# Mutating a minibinder against the ferric uptake regulation protein

The target is the ferric uptake regulation protein from Alphaproteobacteria, possibly a single domain of it.

Target sequence: MTDIIREKFEKAQIRVTPQRALIVETIMESSDHPDADLIYRRAIQKDSSVSVATTYRTLNLLEEAGILRKLNMQDGKVRYEIEREDHNHLVDVENERIHEFKDERLGALMREIVGNMGYDVESFRVEVVGKKRGNTECGCIQIKVY

Starting minibinder: SPRLRREIAELVDRFAERIGLPGSEKEKMLKFFMGILARGLPKEEIELEIIGYVAARVKDSADMEWFLDELERILNQ

This is the structural model for those sequences.
Amino acid sequence: MTDIIREKFEKAQIRVTPQRALIVETIMESSDHPDADLIYRRAIQKDSSVSVATTYRTLNLLEEAGILRKLNMQDGKVRYEIEREDHNHLVDVENERIHEFKDERLGALMREIVGNMGYDVESFRVEVVGKKRGNTECGCIQIKVY
Amino acid sequence: SPRLRREIAELVDRFAERIGLPGSEKEKMLKFFMGILARGLPKEEIELEIIGYVAARVKDSADMEWFLDELERILNQ
């Protein structure tokens, strides 16, 4: 794990520091797509010298370097995850949940559409905003392509 | 403190001018920051609330770094 983190930093030409490594490790150990507040609170449990400002500076630096990805939620909070290929999200704004999914049919459709435009797909990700079905059985889904 | 409230209000003015923030959004930011300051929170909690507000709305990293530098200077006085 530490060597993989170091390789990502080296490719991005970013110096590895103990606090930068700690922030990445904190996110990697998280399965709940934490926001910066939660990342900070988890990081200080491991190293009480971590500051709020350092946490945000590190997150911004890593996001710019492509090591992290920001997930912009409609609740006004930004959540984070380690950048990974073909990791699609279903966002349930009402319940504040993010579900991950993967389906080969999405790749096939993207290659067909983009191919008809004269391009090869290098990568894609899909974010779907959905409402859980209930008494009304309304399946309102909004799709975003990044 | 009156000094902290004044300096934070001045920060909002300078930041809004820097990023071209519309007057209505500037007033929302100012109101939010003043509300946080009125709660008597520890410095770290003030930082979390104020920085979180800006980070959710600001895309440019240079603007964010500028804001962080200014806020830290004000809060560490």

All structures and outcomes here were computed rather than measured, with each effect judged by comparing predicted interfaces.

## The surface around the target's R41 and R57

The first design carried L48R+E65T, and its predicted binding was weaker than that of the starting sequence, which remained the working design. On binder helix 3, L48 had packed against the target's D37, Y40 and V52. Arginine formed a salt bridge with D37 but lost Y40 and brought positive charge near the target's R41. On helix 4, T65 gave up a salt bridge to the target's R57 and only grazed its N60. Either mutation could have been responsible.

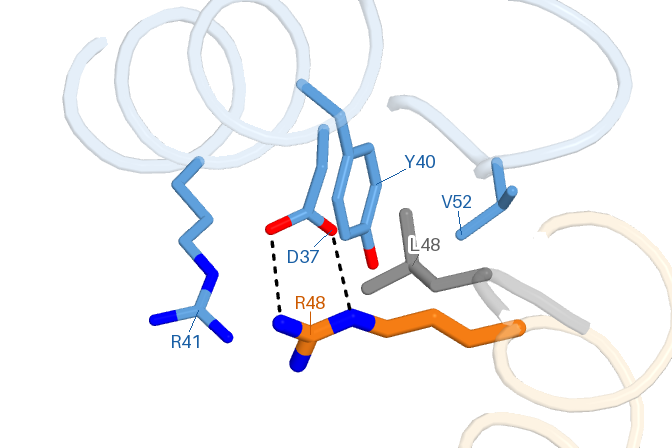
L48R beside the target's D37, Y40, R41 and V52, with the old side chain gray, the new one orange and target residues blue. Here and below, any dashes link polar atoms that lie close in one sampled model; only those that persist from model to model count as bonds in the text.

With E47D+L68Y, predicted binding held, and neither mutation was kept. The shorter D47 still touched the target's V52. Tyrosine spread across the target's A53, Y56 and R57, where leucine had packed only against R57. However, the binder's S61 lost a hydrogen bond and its E72 a salt bridge, so gains and losses may have cancelled.

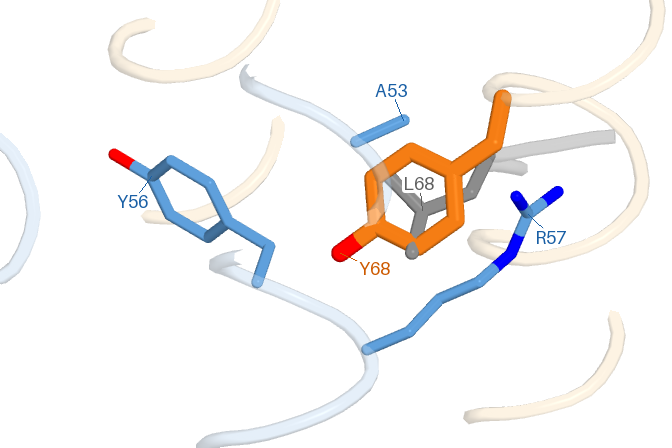
L68Y with the target's A53, Y56 and R57.

The predicted effect of E45S+E72D on binding was negative, and the pair was dropped. Serine could not replace the salt bridge from the binder's E45 to the target's R41. D72 retained a salt bridge to the target's R57 but, being shorter than glutamate, no longer packed against its A53. The two losses could not be weighed separately.

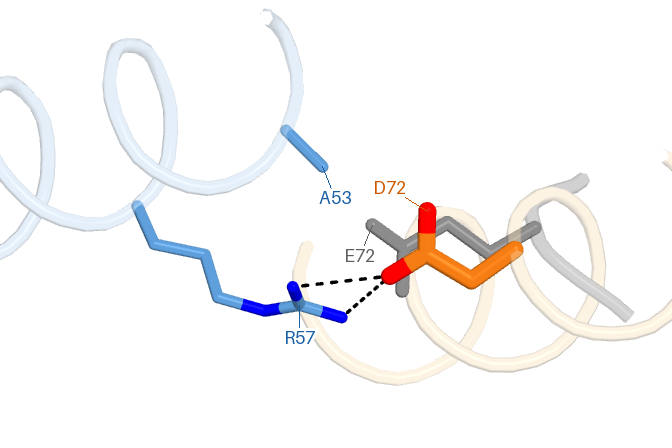
E72D with the target's A53 and R57.

The D69W variant was predicted to bind more weakly than the working design and was set aside. Aspartate had formed a salt bridge with the target's R57, whereas tryptophan merely packed against it. This suggested that the arginine was better served here by an opposite charge than by a large ring.

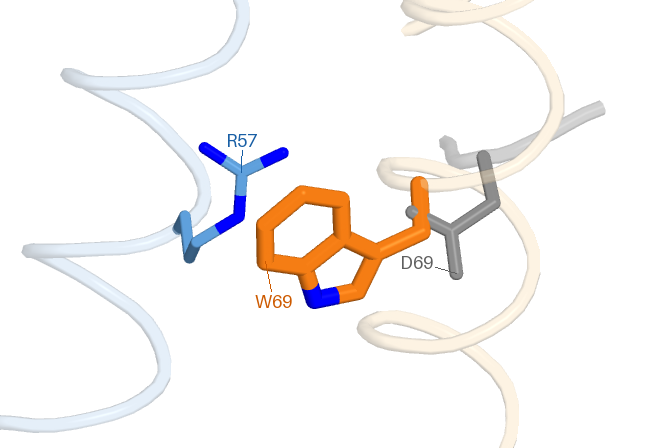
D69W with the target's R57.

L48M left predicted binding about the same and was not adopted. Methionine covered the target's D37, Y40 and V52 just as leucine had. Both side chains are nonpolar and similar in size, which probably made them interchangeable on this patch.

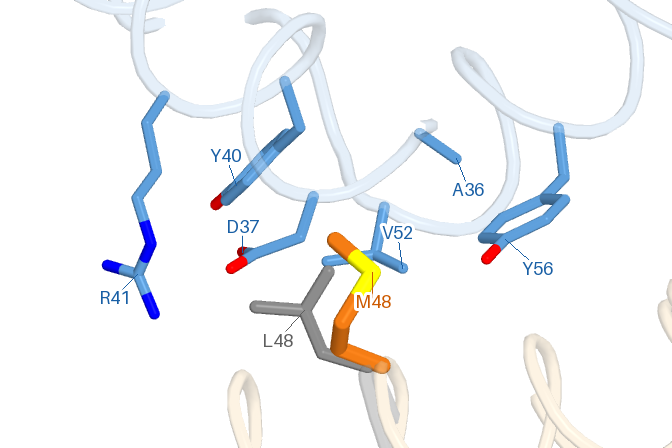
L48M among the target's A36, D37, Y40, R41, V52 and Y56.

## The flanks near the target's N60 and R41

The computed effect of S61H on binding was positive, and this became the working design. Serine, on binder helix 4, had touched and hydrogen-bonded to the target's E64. Histidine packed against both N60 and E64 of the target and made a backbone hydrogen bond with N60. The binder's M64 also settled against N60, although its E65 stopped packing against the target's R57. A polar ring seemed to suit this polar stretch of helix, covering more of it than serine could.

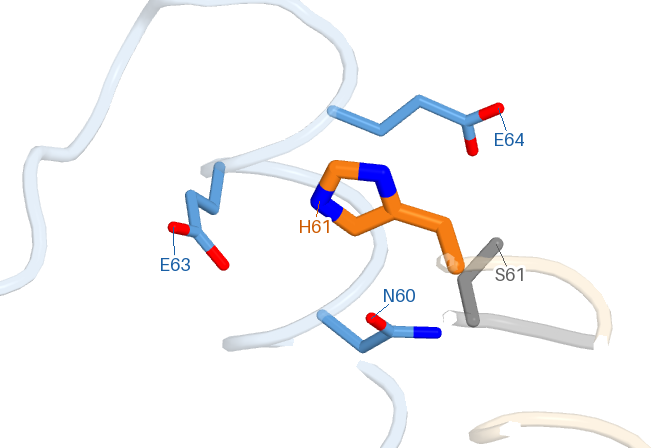
S61H with the target's N60, E63 and E64.

For L68F, modelled binding was far weaker than that of the working design, so leucine stayed. Phenylalanine touched the target's Y56 and R57, as leucine by then did, while the binder's M64 lost contact with the target's N60. These changes hardly explained so large a drop. Ring size alone was not a sufficient reason either, since tyrosine had been tolerated in an earlier paired design.

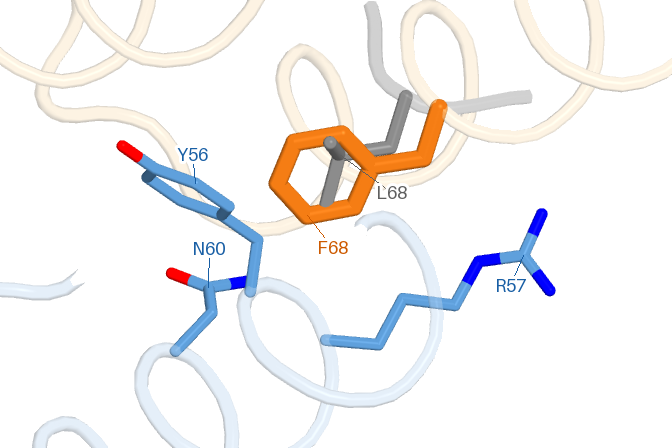
L68F with the target's Y56, R57 and N60.

Predicted binding held with E45K, which was not carried forward. The mutation replaced a salt bridge to the target's R41 with a nearby like charge, ordinarily an unfavorable trade. Its lack of effect implied that this bridge contributed little, and hinted that E72D had mattered in the earlier E45S+E72D design.

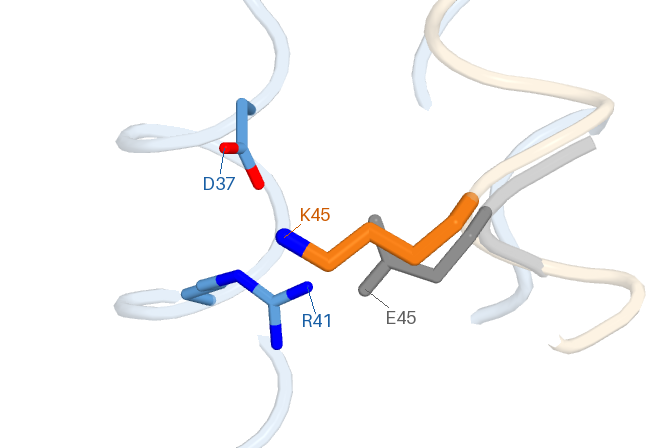
E45K with the target's D37 and R41.

H61P had a negative effect on predicted binding, and histidine was retained. Proline still touched the target's E64, but the packing and backbone hydrogen bond with its N60 disappeared. The binder's M64 also left N60, and renewed packing between its E65 and the target's R57 apparently did not compensate.

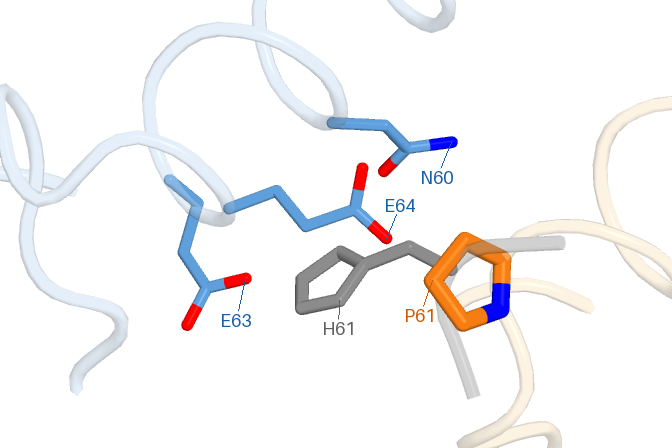
H61P with the target's N60, E63 and E64.

The H61Q variant was also predicted to bind more weakly than the working design and was discarded. Glutamine can form hydrogen bonds, yet it only brushed the target's E64 and missed its N60. The binder's M64 and L68 lost packing as its I51 and E72 gained some. Serine, proline and glutamine had all lacked histidine's contact with N60, making that the likely source of its advantage.

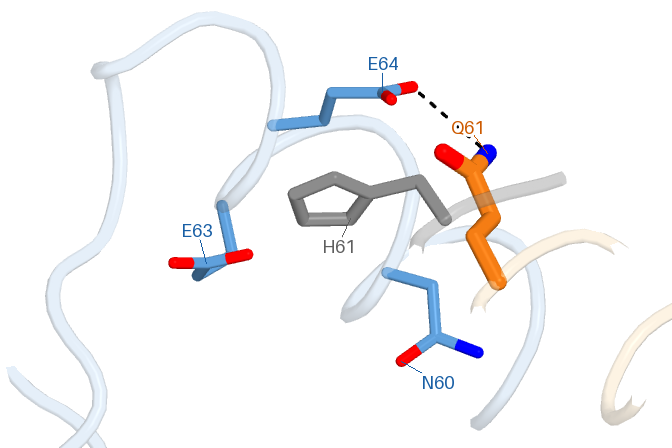
H61Q with the target's N60, E63 and E64.

With E44D+L48Y, modelled binding worsened, and the working design stood. D44 lost glutamate's contact with the target's V52. Tyrosine hydrogen-bonded to the target's D37 and R41 and packed against its Y40 and V52. Farther away, however, the binder's H61 lost its backbone hydrogen bond to the target's N60, and its M64 lost packing there. The pair may have shifted the whole binder, so that local gains came at a cost across the interface.

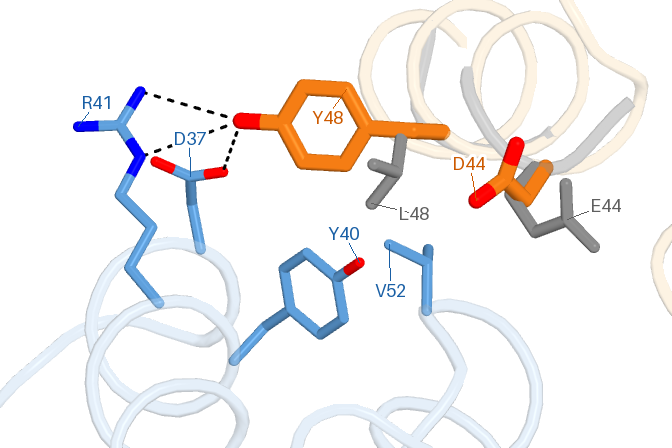
E44D+L48Y with the target's D37, Y40, R41 and V52, the old binder laid onto the new pose.

## The target's Y56 and its neighbors

The predicted effect of A55E+E72G was positive, and both mutations entered the working design. On binder helix 3, alanine had touched the target's Y56 and made a backbone hydrogen bond with its K70. Glutamate kept the Y56 contact and reached the target's strand residues V78 and Y80, hydrogen-bonding to Y80. The binder's H61 also gained a hydrogen bond to the backbone of the target's E64. G72 gave up a salt bridge to the target's R57, making E55 the more plausible source of the gain, though neither mutation was tested alone.

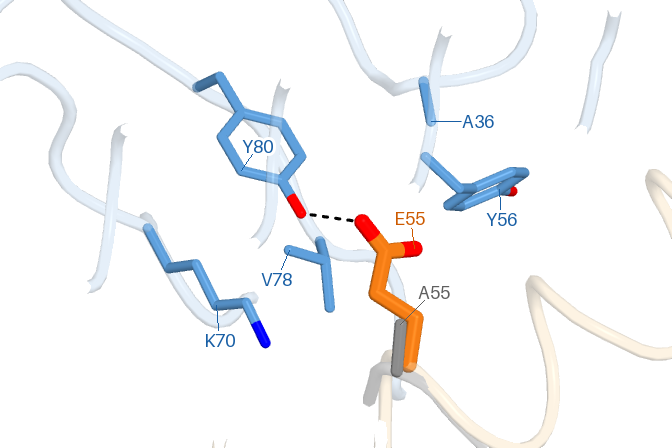
A55E with the target's A36, Y56, K70, V78 and Y80.

For E55Y, predicted binding was far weaker than that of the working design, and glutamate stayed. Tyrosine packed against the target's Y56, N60, K70 and Y80 and hydrogen-bonded to the N60 backbone. It lost the V78 contact and the hydrogen bond to Y80, while the binder's H61 lost its bond to the backbone of the target's E64. The site seemed to favor a flexible chain with an acidic tip over a bulky ring.

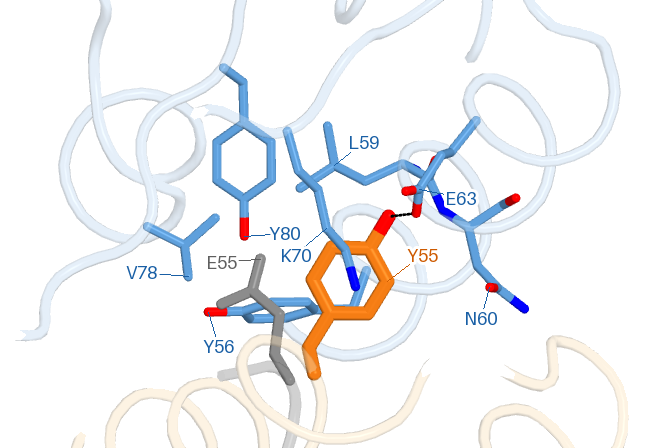
E55Y with the target's Y56, L59, N60, E63, K70, V78 and Y80.

Predicted binding worsened sharply with E55S+L68W, and the pair was rejected. The binder could not be placed reliably on the target, so its new contacts were unknown. Serine might have been too short to reach the target's Y80, or tryptophan might have fitted poorly where leucine had met its Y56 and R57.

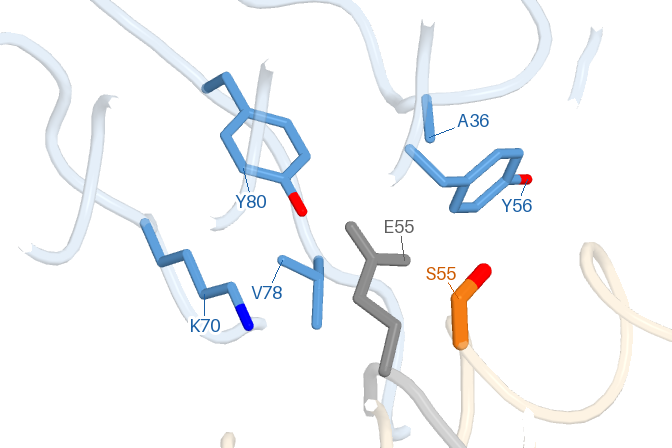
E55S with the target's A36, Y56, K70, V78 and Y80.

I51N had a positive effect on computed binding and joined the working design. Asparagine packed against the target's Y56, as isoleucine had. The binder's L48 gained a backbone hydrogen bond with Y56, while its E65 lost the salt bridge to the target's R57. Removing isoleucine's branch near the backbone may have let helix 3 sit better against the tyrosine, although position 51's own contacts did not explain the gain.

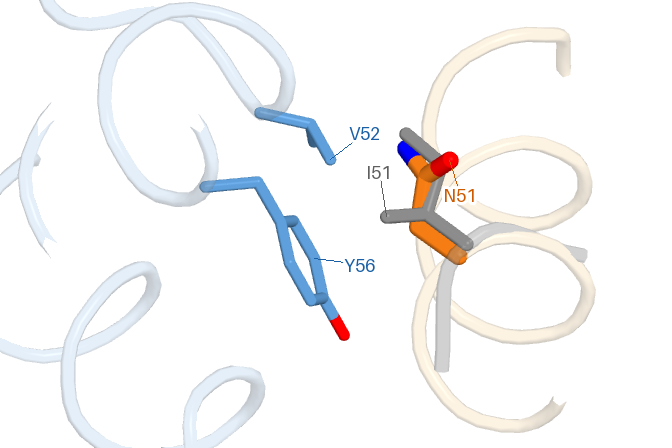
I51N with the target's V52 and Y56.

The E65L variant's predicted binding was on par with that of the working design, and it was not kept. Glutamate by then made only a glancing contact with the target's N60. Leucine packed against the target's R57 instead, with no evident benefit, suggesting that this position had become peripheral.

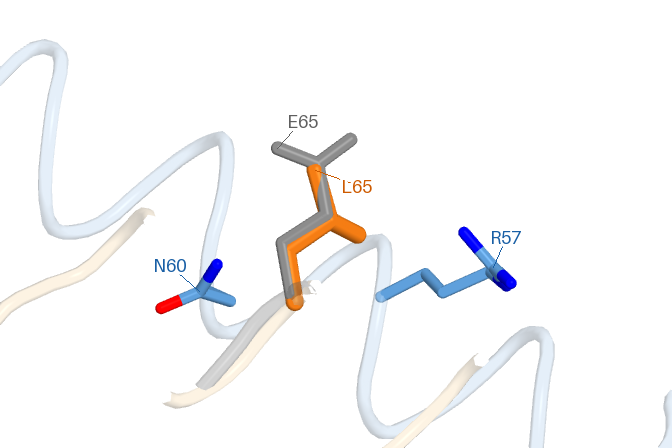
E65L with the target's R57 and N60.

## The complete interface

The best design overall combined I51N+A55E+S61H+E72G. It was predicted to bind far better than the starting sequence, with a confidently modelled interface.

Final sequence: SPRLRREIAELVDRFAERIGLPGSEKEKMLKFFMGILARGLPKEEIELEINGYVEARVKDHADMEWFLDELGRILNQ

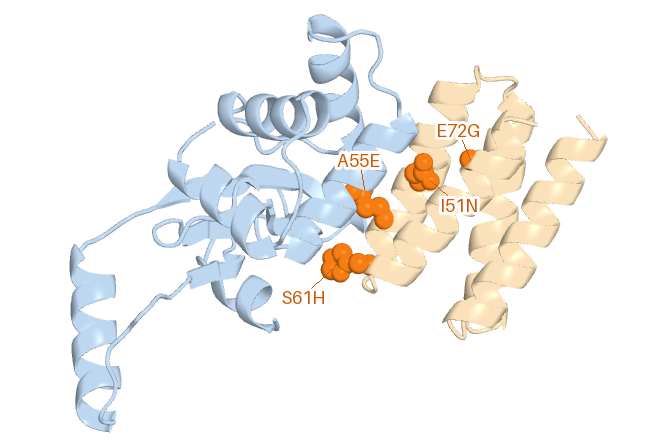
The final complex, with the target pale blue, the binder pale orange and side chains that differ from the start as orange spheres.

On binder helix 3, the predictions favored close contact with the target's Y56, supported by asparagine at 51 and backbone hydrogen bonds involving L48 and G52. Position 55 did best with glutamate reaching the target's V78 and Y80. Position 48 suited a medium-sized nonpolar side chain, leucine or methionine, over the target's D37, Y40 and V52.

On helix 4, they favored histidine at 61 against the target's N60, E63 and E64, with the binder's M64 also touching N60. Leucine at 68 covered the target's Y56 and R57, and aspartate at 69 paired with that arginine. The acidic side chains at binder positions 45, 65 and 72 appeared replaceable in at least some settings.

The predictions argued against tyrosine at 55, proline or glutamine at 61, phenylalanine at 68 and tryptophan at 69. Arginine or tyrosine at 48, serine at 55 and tryptophan at 68 were suspect too, though tested only in pairs. Overall, the modelled target favored side chains that extended the interface while preserving the contacts around its Y56 and N60.